Client: The target is small ribosomal subunit protein bS6 from Katanobacteria: MNYELTVMLSPDVTPEKSKKSVGEIQEAVQKLGGRTANIESLGMKTLAYPIQGSGQASFGRFQLELDPAKVGDLRRQVERQEGVMRVLIIKGGETKSVDSRQ

The starting nanobody, numbered sequentially, is: QVQLQESGGGLVQAGGSLRLSCAASGTNFTIYMAGWYRQAPGKEREFVATIRLDGRTFYADSVKGRFTISRDNAKNTVYLQMNSLKPEDTAVYYCAVLVFYDDDPYRVGYYWGQGTQVTVSS

The predicted pose of the binder on its target:
Amino acid sequence: MNYELTVMLSPDVTPEKSKKSVGEIQEAVQKLGGRTANIESLGMKTLAYPIQGSGQASFGRFQLELDPAKVGDLRRQVERQEGVMRVLIIKGGETKSVDSRQ
Amino acid sequence: QVQLQESGGGLVQAGGSLRLSCAASGTNFTIYMAGWYRQAPGKEREFVATIRLDGRTFYADSVKGRFTISRDNAKNTVYLQMNSLKPEDTAVYYCAVLVFYDDDPYRVGYYWGQGTQVTVSS
């Protein structure tokens, strides 16, 4: 099943911790038997209103193939990463509709 | 942007060995995590092995003890040494890398190679 994972990270996370979080998410996907088709950074964005006292956040987006039964496990592992403010997992439709949304 | 070039595939007899290479080219990047995947005809792409920047490795059960993943950070190249090859190892082998960019600490890239054919004859 195709999924899109979007992770919102605190701007206070050091670059080293940000790298660690992305790497741990990729490893978690693999260990859950999933496959990563793409990972992209959406960069630092100004928020319409503060979240956890921050007016900015950085975003990472993962295009995944994963067993639906494993999505809960992935969410929990991502939520444990230092600096993660929000986690959004959306069931992806066809690959072409995901590509058109880039 | 980072581009990947796989090489080292070919035809080999069962019991033989091959070494695959995946060379990454581009500017101001570091390979944080790299892996090998394979796809046999009519099958889904499957995990083979990964290596992290700190050298930690992880292997599929089907290749443990026969395959070794390694990396040369100075050359931005990832290797897969395949020993004791079996006809079941016949597949297109793909490398994939997670990179971080030195000039933008929050920017990441995830790239797939084009694949290299490995054919193991009995």
């Amino acid at each position: 099943m195709n999924y899109e994972l979007t992770v919102m990270l605190s701007p206070d996370v050091t670059p080293e911790k940000s790298k660690k979080s992305v790497g741990e998410i990729q490893e978690a996907v693999q260990k859950l038997g999933g496959r990563t088709a793409n990972i992209e950074s959406l960069g630092m964005k100004t928020l319409a209103y503060p979240i956890q006292g921050s007016g900015q956040a950085s975003f990472g987006r993962f295009q995944l193939e994963l067993d639906p039964a494993k999505v809960g496990d992935l969410r929990r592992q991502v939520e444990r990463q230092e600096g993660v403010m929000r986690v959004l997992i959306i069931k992806g439709g066809e690959t072409k509709s995901v590509d058109s949304r880039q | 942007q980072v581009q990947l070039q796989e090489s080292g595939g070919g035809l080999v007899q069962a019991g033989g060995s091959l070494r695959l290479s995946c060379a990454a080219s581009g500017t101001n990047f570091t390979i944080y995590m790299a892996g090998w995947y394979r796809q046999a005809p009519g099958k889904e792409r499957e995990f083979v092995a990964t290596i992290r920047l700190d050298g930690r490795t992880f292997y599929a059960d089907s290749v443990k003890g026969r395959f070794t993943i390694s990396r040369d950070n100075a050359k931005n190249t990832v290797y897969l040494q395949m020993n004791s090859l079996k006809p079941e190892d016949t597949a297109v082998y793909y490398c994939a890398v997670l990179v971080f960019y030195d000039d933008d600490p929050y920017r990441v890239g995830y790239y797939w190679g084009q694949g290299t054919q490995v054919t193991v004859s009995s």

Consultant: None of these binders has been made or tested, so every structure and binding effect here is a prediction.

Client: What does F58Y/F100H/P105V do?

Consultant: The binder's F58 grazes target Q30, while in CDR3, F100 rests on target K19 and V22, and P105 on target P15. The variant is predicted to weaken binding sharply and has no reliable pose. Polar histidine may suit the nonpolar V22 poorly, but the substitutions can't be judged separately.

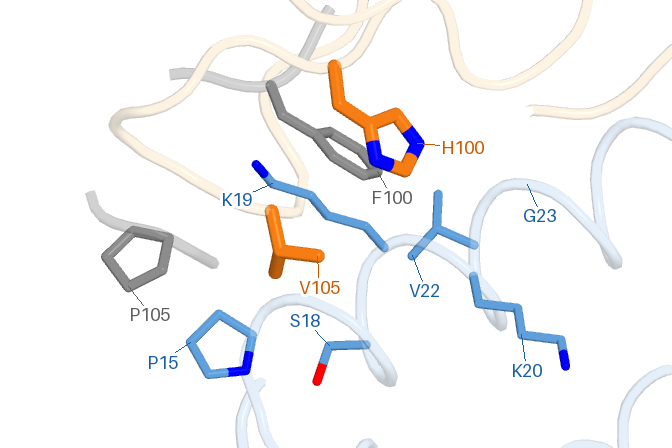
F100H and P105V near target P15, K19 and V22, with old side chains gray, new ones orange and target residues blue. These views use one predicted model apiece and draw its polar contacts as dashes; some don't hold up in repeat predictions, and the text doesn't count them.

Client: What about G109K alone?

Consultant: This CDR3 glycine has no consistent contact with the target. Lysine is predicted to weaken binding. The pose is too uncertain to explain why, and the starting design remains the baseline.

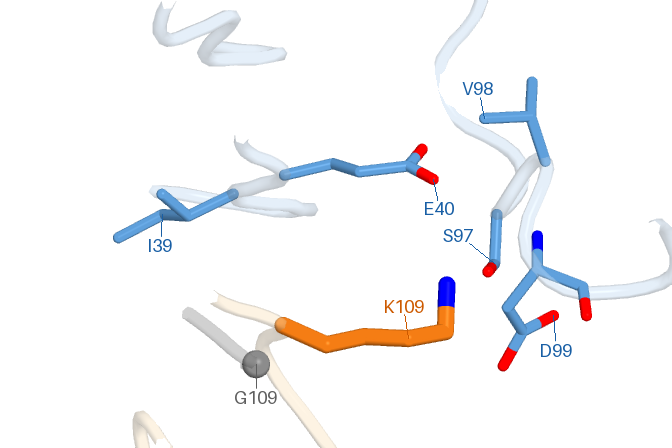
G109K beside target I39 and E40.

Client: And V108Y, next door?

Consultant: The binder's V108 lies against E40 and S41 on a target strand. Tyrosine is predicted to strengthen binding greatly, making this the baseline. It keeps both contacts, reaches target V22 and I39, and hydrogen-bonds through its backbone to S41, while binder Y106 loses such a bond. The larger ring probably fills nonpolar space between helix and strand that valine cannot reach.

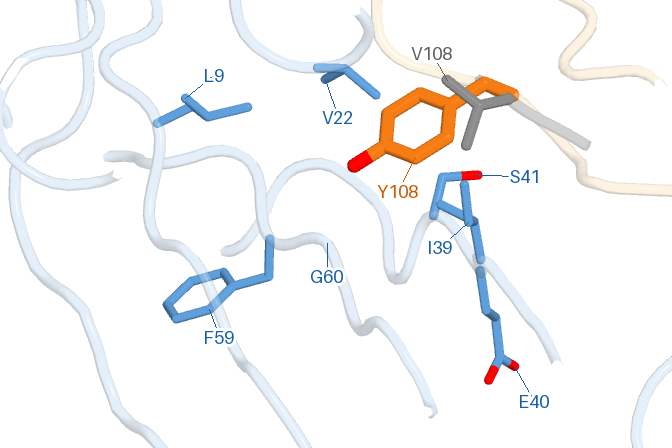
V108Y among target V22, I39, E40 and S41.

Client: How does T50H/Y108I/Y110L compare with that?

Consultant: In CDR2, T50 only brushes target Q30. Y108 spans helix and strand, and binder Y110 covers target T36 through I39, with a backbone hydrogen bond to I39. Binding is predicted to weaken greatly, and no dependable pose emerges. Isoleucine may recreate valine's short reach, though the other substitutions could contribute.

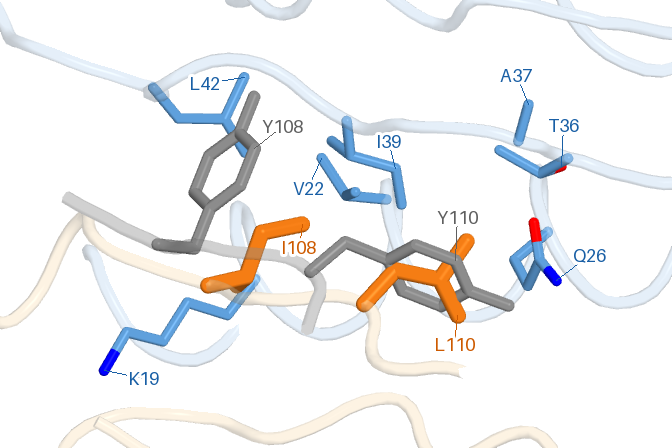
Y108I and Y110L near target V22, T36, A37 and I39.

Client: What happens with F100S/Y106R/Y110F?

Consultant: F100 and Y110 sit as before. The binder's Y106 touches target P11, M44 and S58 and hydrogen-bonds to the P11 backbone. Together, the substitutions are predicted to weaken binding substantially. Serine keeps target K19 but loses V22, arginine touches target P15 and M44 without that hydrogen bond, and phenylalanine loses target T36 and the bond to I39. The cost may be spread across all three sites.

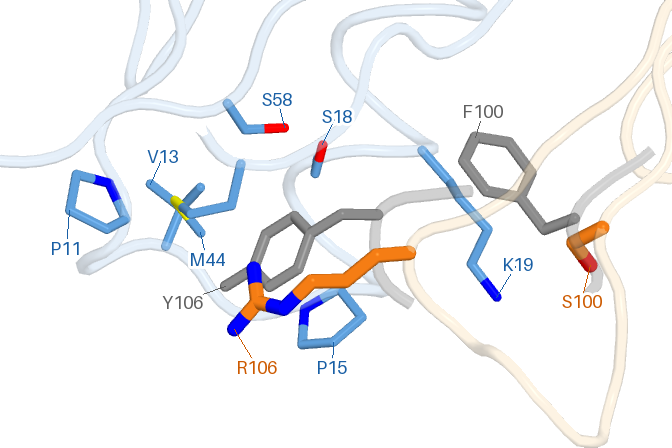
Y106R and F100S near target P11, P15, K19 and M44.

Client: And Y32H/F100L/Y110F?

Consultant: Y32, in CDR1, leans on target K19, K20 and G23, along the helix that F100 touches, while Y110 lies on the strand. This combination is predicted to weaken binding severely. Smaller side chains might cover the helix less well, but with no trustworthy pose that is conjecture.

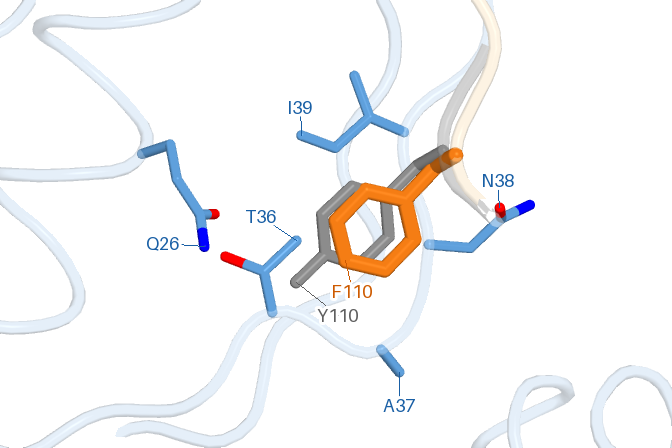
Y110F beside target T36, A37, N38 and I39.

Client: What does F58M/G109K/Y110M give?

Consultant: In the baseline, F58 contacts target K31, G109 skims target I39, and Y110 covers target T36 through I39. The variant is predicted to strengthen binding and becomes the baseline, carrying Y108 with it. M58 touches target E27 as well as K31, and K109 forms a salt bridge with target E40. M110 covers only target N38 and I39 but keeps the backbone bond.

G109K alone was unfavorable in the starting design, so context seems to matter. Perhaps Y108 now holds the loop where lysine can reach E40, although no single substitution can take the credit.

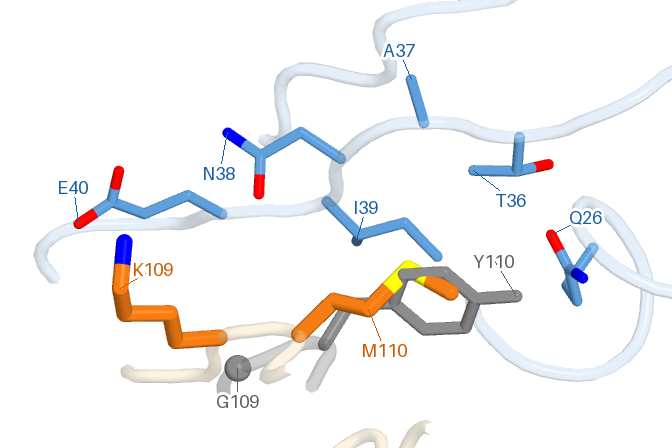
Y110M and G109K along target N38, I39 and E40.

Client: How does R56N/Y106S/Y108N fare?

Consultant: R56, in CDR2, pairs with target E27 but sits near the like-charged target K31. Y106 now contacts target T14, P15, S18, G43 and M44, and hydrogen-bonds to target V13 and S41. Y108 contacts target V22, I39 through S41, and G60. The prediction is much weaker binding. N56 has no lasting contact, while S106 and N108 still hydrogen-bond to S41 but give up most of the packing. Those bonds apparently cannot make up for the lost rings and salt bridge.

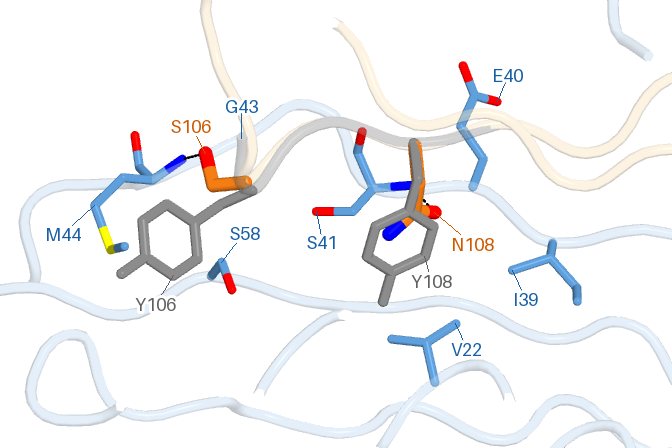
Y106S and Y108N near target V22, I39, S41, G43 and M44.

Client: What about R56K?

Consultant: The arginine lies between an attraction to target E27 and a repulsion from target K31. Lysine is predicted to leave binding about the same, so the baseline stands. It keeps the E27 salt bridge and avoids the close approach to K31, which suggests either basic residue serves.

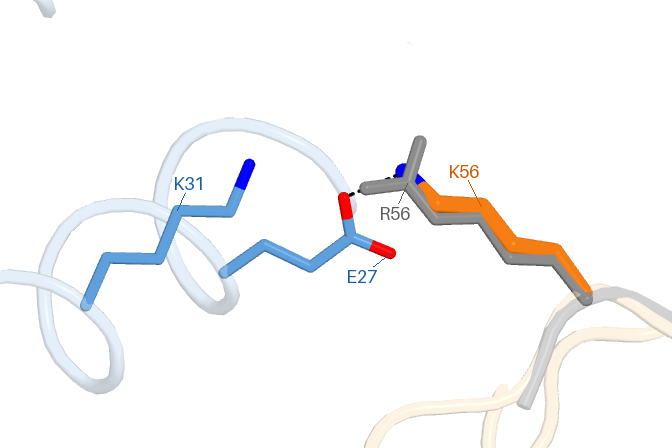
R56K beside target E27 and K31.

Client: And Y106W?

Consultant: The tyrosine sits between the target's P15 region and its G43–M44 loop, bonding to the backbone of target V13. With tryptophan, predicted binding hardly changes, and Y106 is retained. The new ring loses that bond but contacts target P11, V13, S18, G43, M44 and S58, and the backbone bond to target S41 survives. Broad aromatic packing may compensate for the missing hydroxyl.

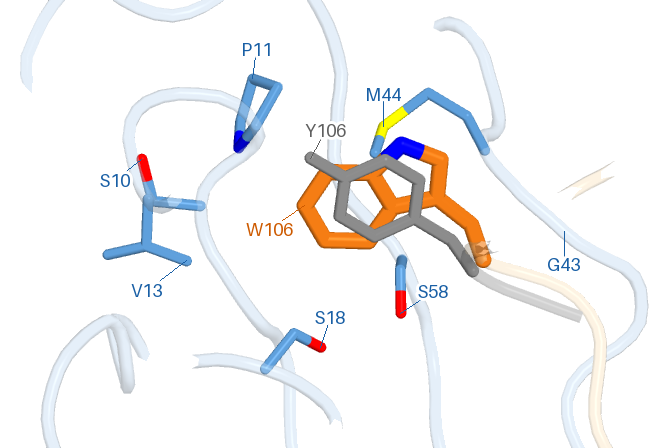
Y106W among target P11, V13, S18, G43, M44 and S58.

Client: What does K109P do?

Consultant: K109 lies against target E40 and pairs with its charge. Proline is predicted to weaken binding greatly, leaving no credible pose. It removes the charge and restricts the backbone between binder residues 108 and 110, both hydrogen-bonded to the target strand. Distorting that pairing is a plausible cause.

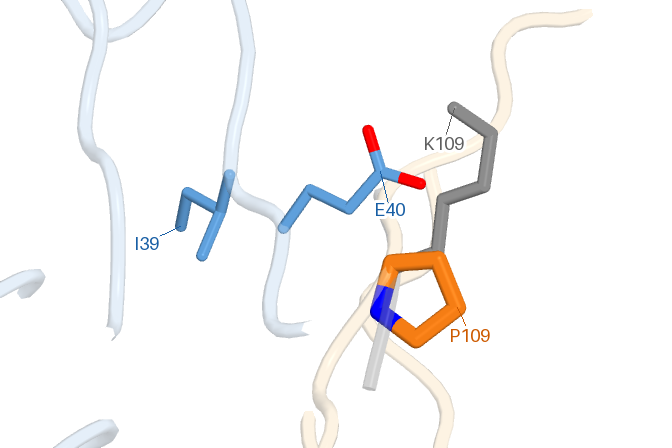
K109P near target I39 and E40, with the variant laid onto the baseline's pose.

Client: How about R52K?

Consultant: R52, in CDR2, touches target G23, hydrogen-bonds to its backbone and forms a salt bridge with target E27. Predicted binding is essentially unchanged, and arginine stays. Lysine gives up G23 but keeps the E27 bridge, while binder R56 loses its own. One positive partner for E27 may be enough.

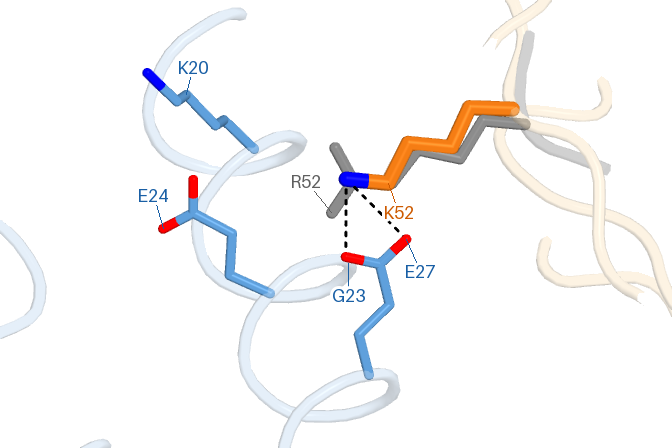
R52K near target G23 and E27.

Client: And T50S/D104L/Y106H?

Consultant: T50 grazes target Q30, D104 in CDR3 brushes target L42 through M44, and Y106 packs broadly around target P15 and M44. These substitutions are predicted to weaken binding markedly. The pose shifts: S50 hydrogen-bonds to Q30, L104 skims target R101, and H106 keeps only a backbone bond to target S41. The binder's P105, R107 and Y108 also lose contacts. Loss of the tyrosine's packing may unseat CDR3, though it isn't isolated here.

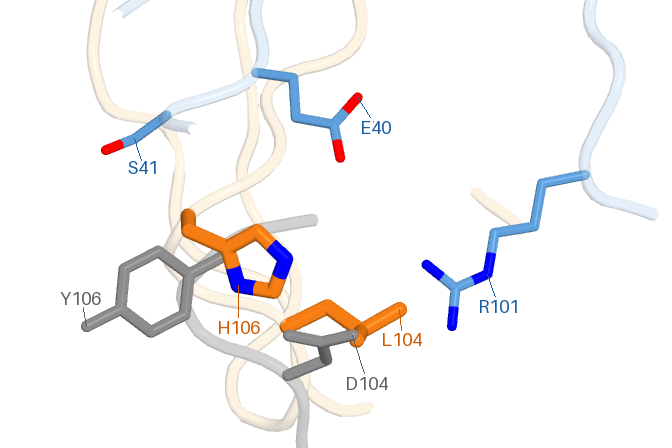
Y106H and D104L near target E40, S41 and R101, with the old binder laid onto the new pose.

Client: What comes of Y32H/F100L/R107K?

Consultant: Y32 touches target K19, F100 touches target K19 and V22, and R107 in CDR3 rests on target L42. Binding is predicted to weaken considerably. H32 keeps K19 and adds a bond to its backbone, and K107 keeps L42, but L100 no longer reaches V22. That loss is a reasonable suspect, although such modest contact changes don't fully explain the drop.

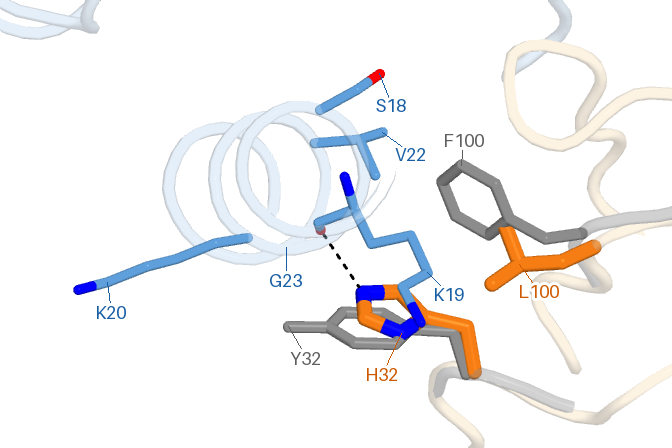
Y32H and F100L near target K19 and V22.

Client: What about Y106L alone?

Consultant: The tyrosine bridges target T14, P15 and S18 to G43 and M44, with its bond to target V13. Leucine is predicted to weaken binding. It makes only glancing contact with target S41 and M44, and binder Y108 loses target G60. Since tryptophan is tolerated, this site seems to need a large, flat ring as well as nonpolar character.

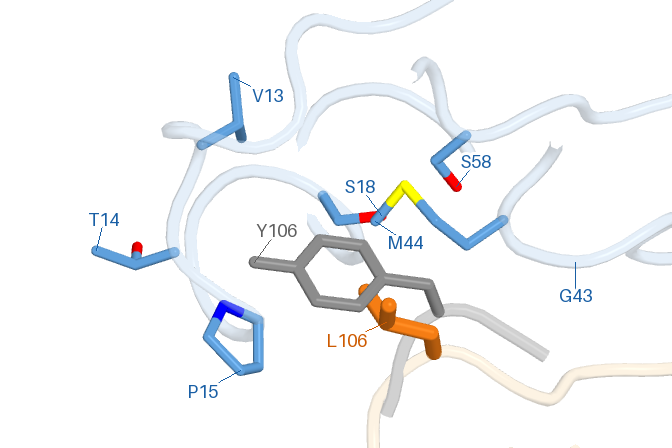
Y106L among target V13, P15, S18, G43 and M44.

Client: And R56Y?

Consultant: R56 has its salt bridge to target E27, with target K31 close by. Tyrosine is predicted to make little difference to binding, so the baseline holds. It packs against E27, while binder R52 keeps its own salt bridge there. Charge at position 56 therefore looks dispensable, perhaps because packing and relief from K31 offset its loss.

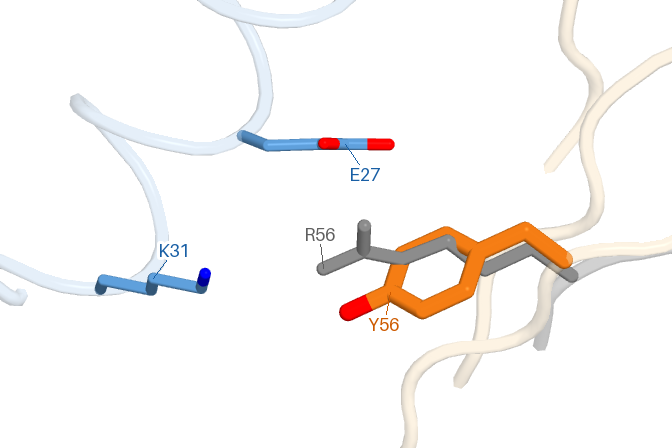
R56Y beside target E27 and K31.

Client: Which design is best overall?

Consultant: The one carrying F58M/V108Y/G109K/Y110M, which is predicted to bind much more strongly than the starting nanobody: QVQLQESGGGLVQAGGSLRLSCAASGTNFTIYMAGWYRQAPGKEREFVATIRLDGRTMYADSVKGRFTISRDNAKNTVYLQMNSLKPEDTAVYYCAVLVFYDDDPYRYKMYWGQGTQVTVSS

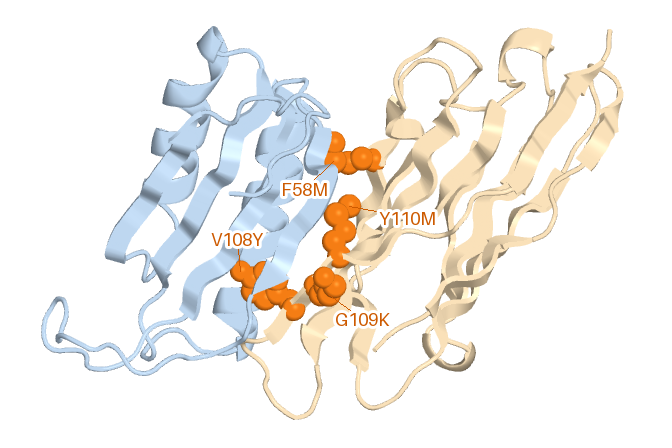
The whole final complex, with the target pale blue, the binder pale orange and side chains that differ from the start as orange spheres.

Client: So what does this target want from a binder?

Consultant: The predictions favor a CDR3 that pairs its backbone with the target strand at I39 and S41 and sets aromatic rings alongside. The clearest gain is tyrosine at binder position 108, reaching target V22 and I39. Position 106 favors tyrosine or tryptophan, spanning target S18 to M44. With Y108 present, lysine at 109 pairs with target E40 and methionine serves at 110, though their benefit appears only together with M58.

On the target helix, the predictions favor keeping binder F100 against V22, although it was only ever replaced in combinations. Target E27 suits arginine or lysine at binder position 52, while position 56 accepts arginine, lysine or tyrosine.

They argue against proline at 109, leucine at 106, and combinations that swap the rings at 100, 106 or 108 for smaller or more polar side chains, even when the backbone hydrogen bonds survive.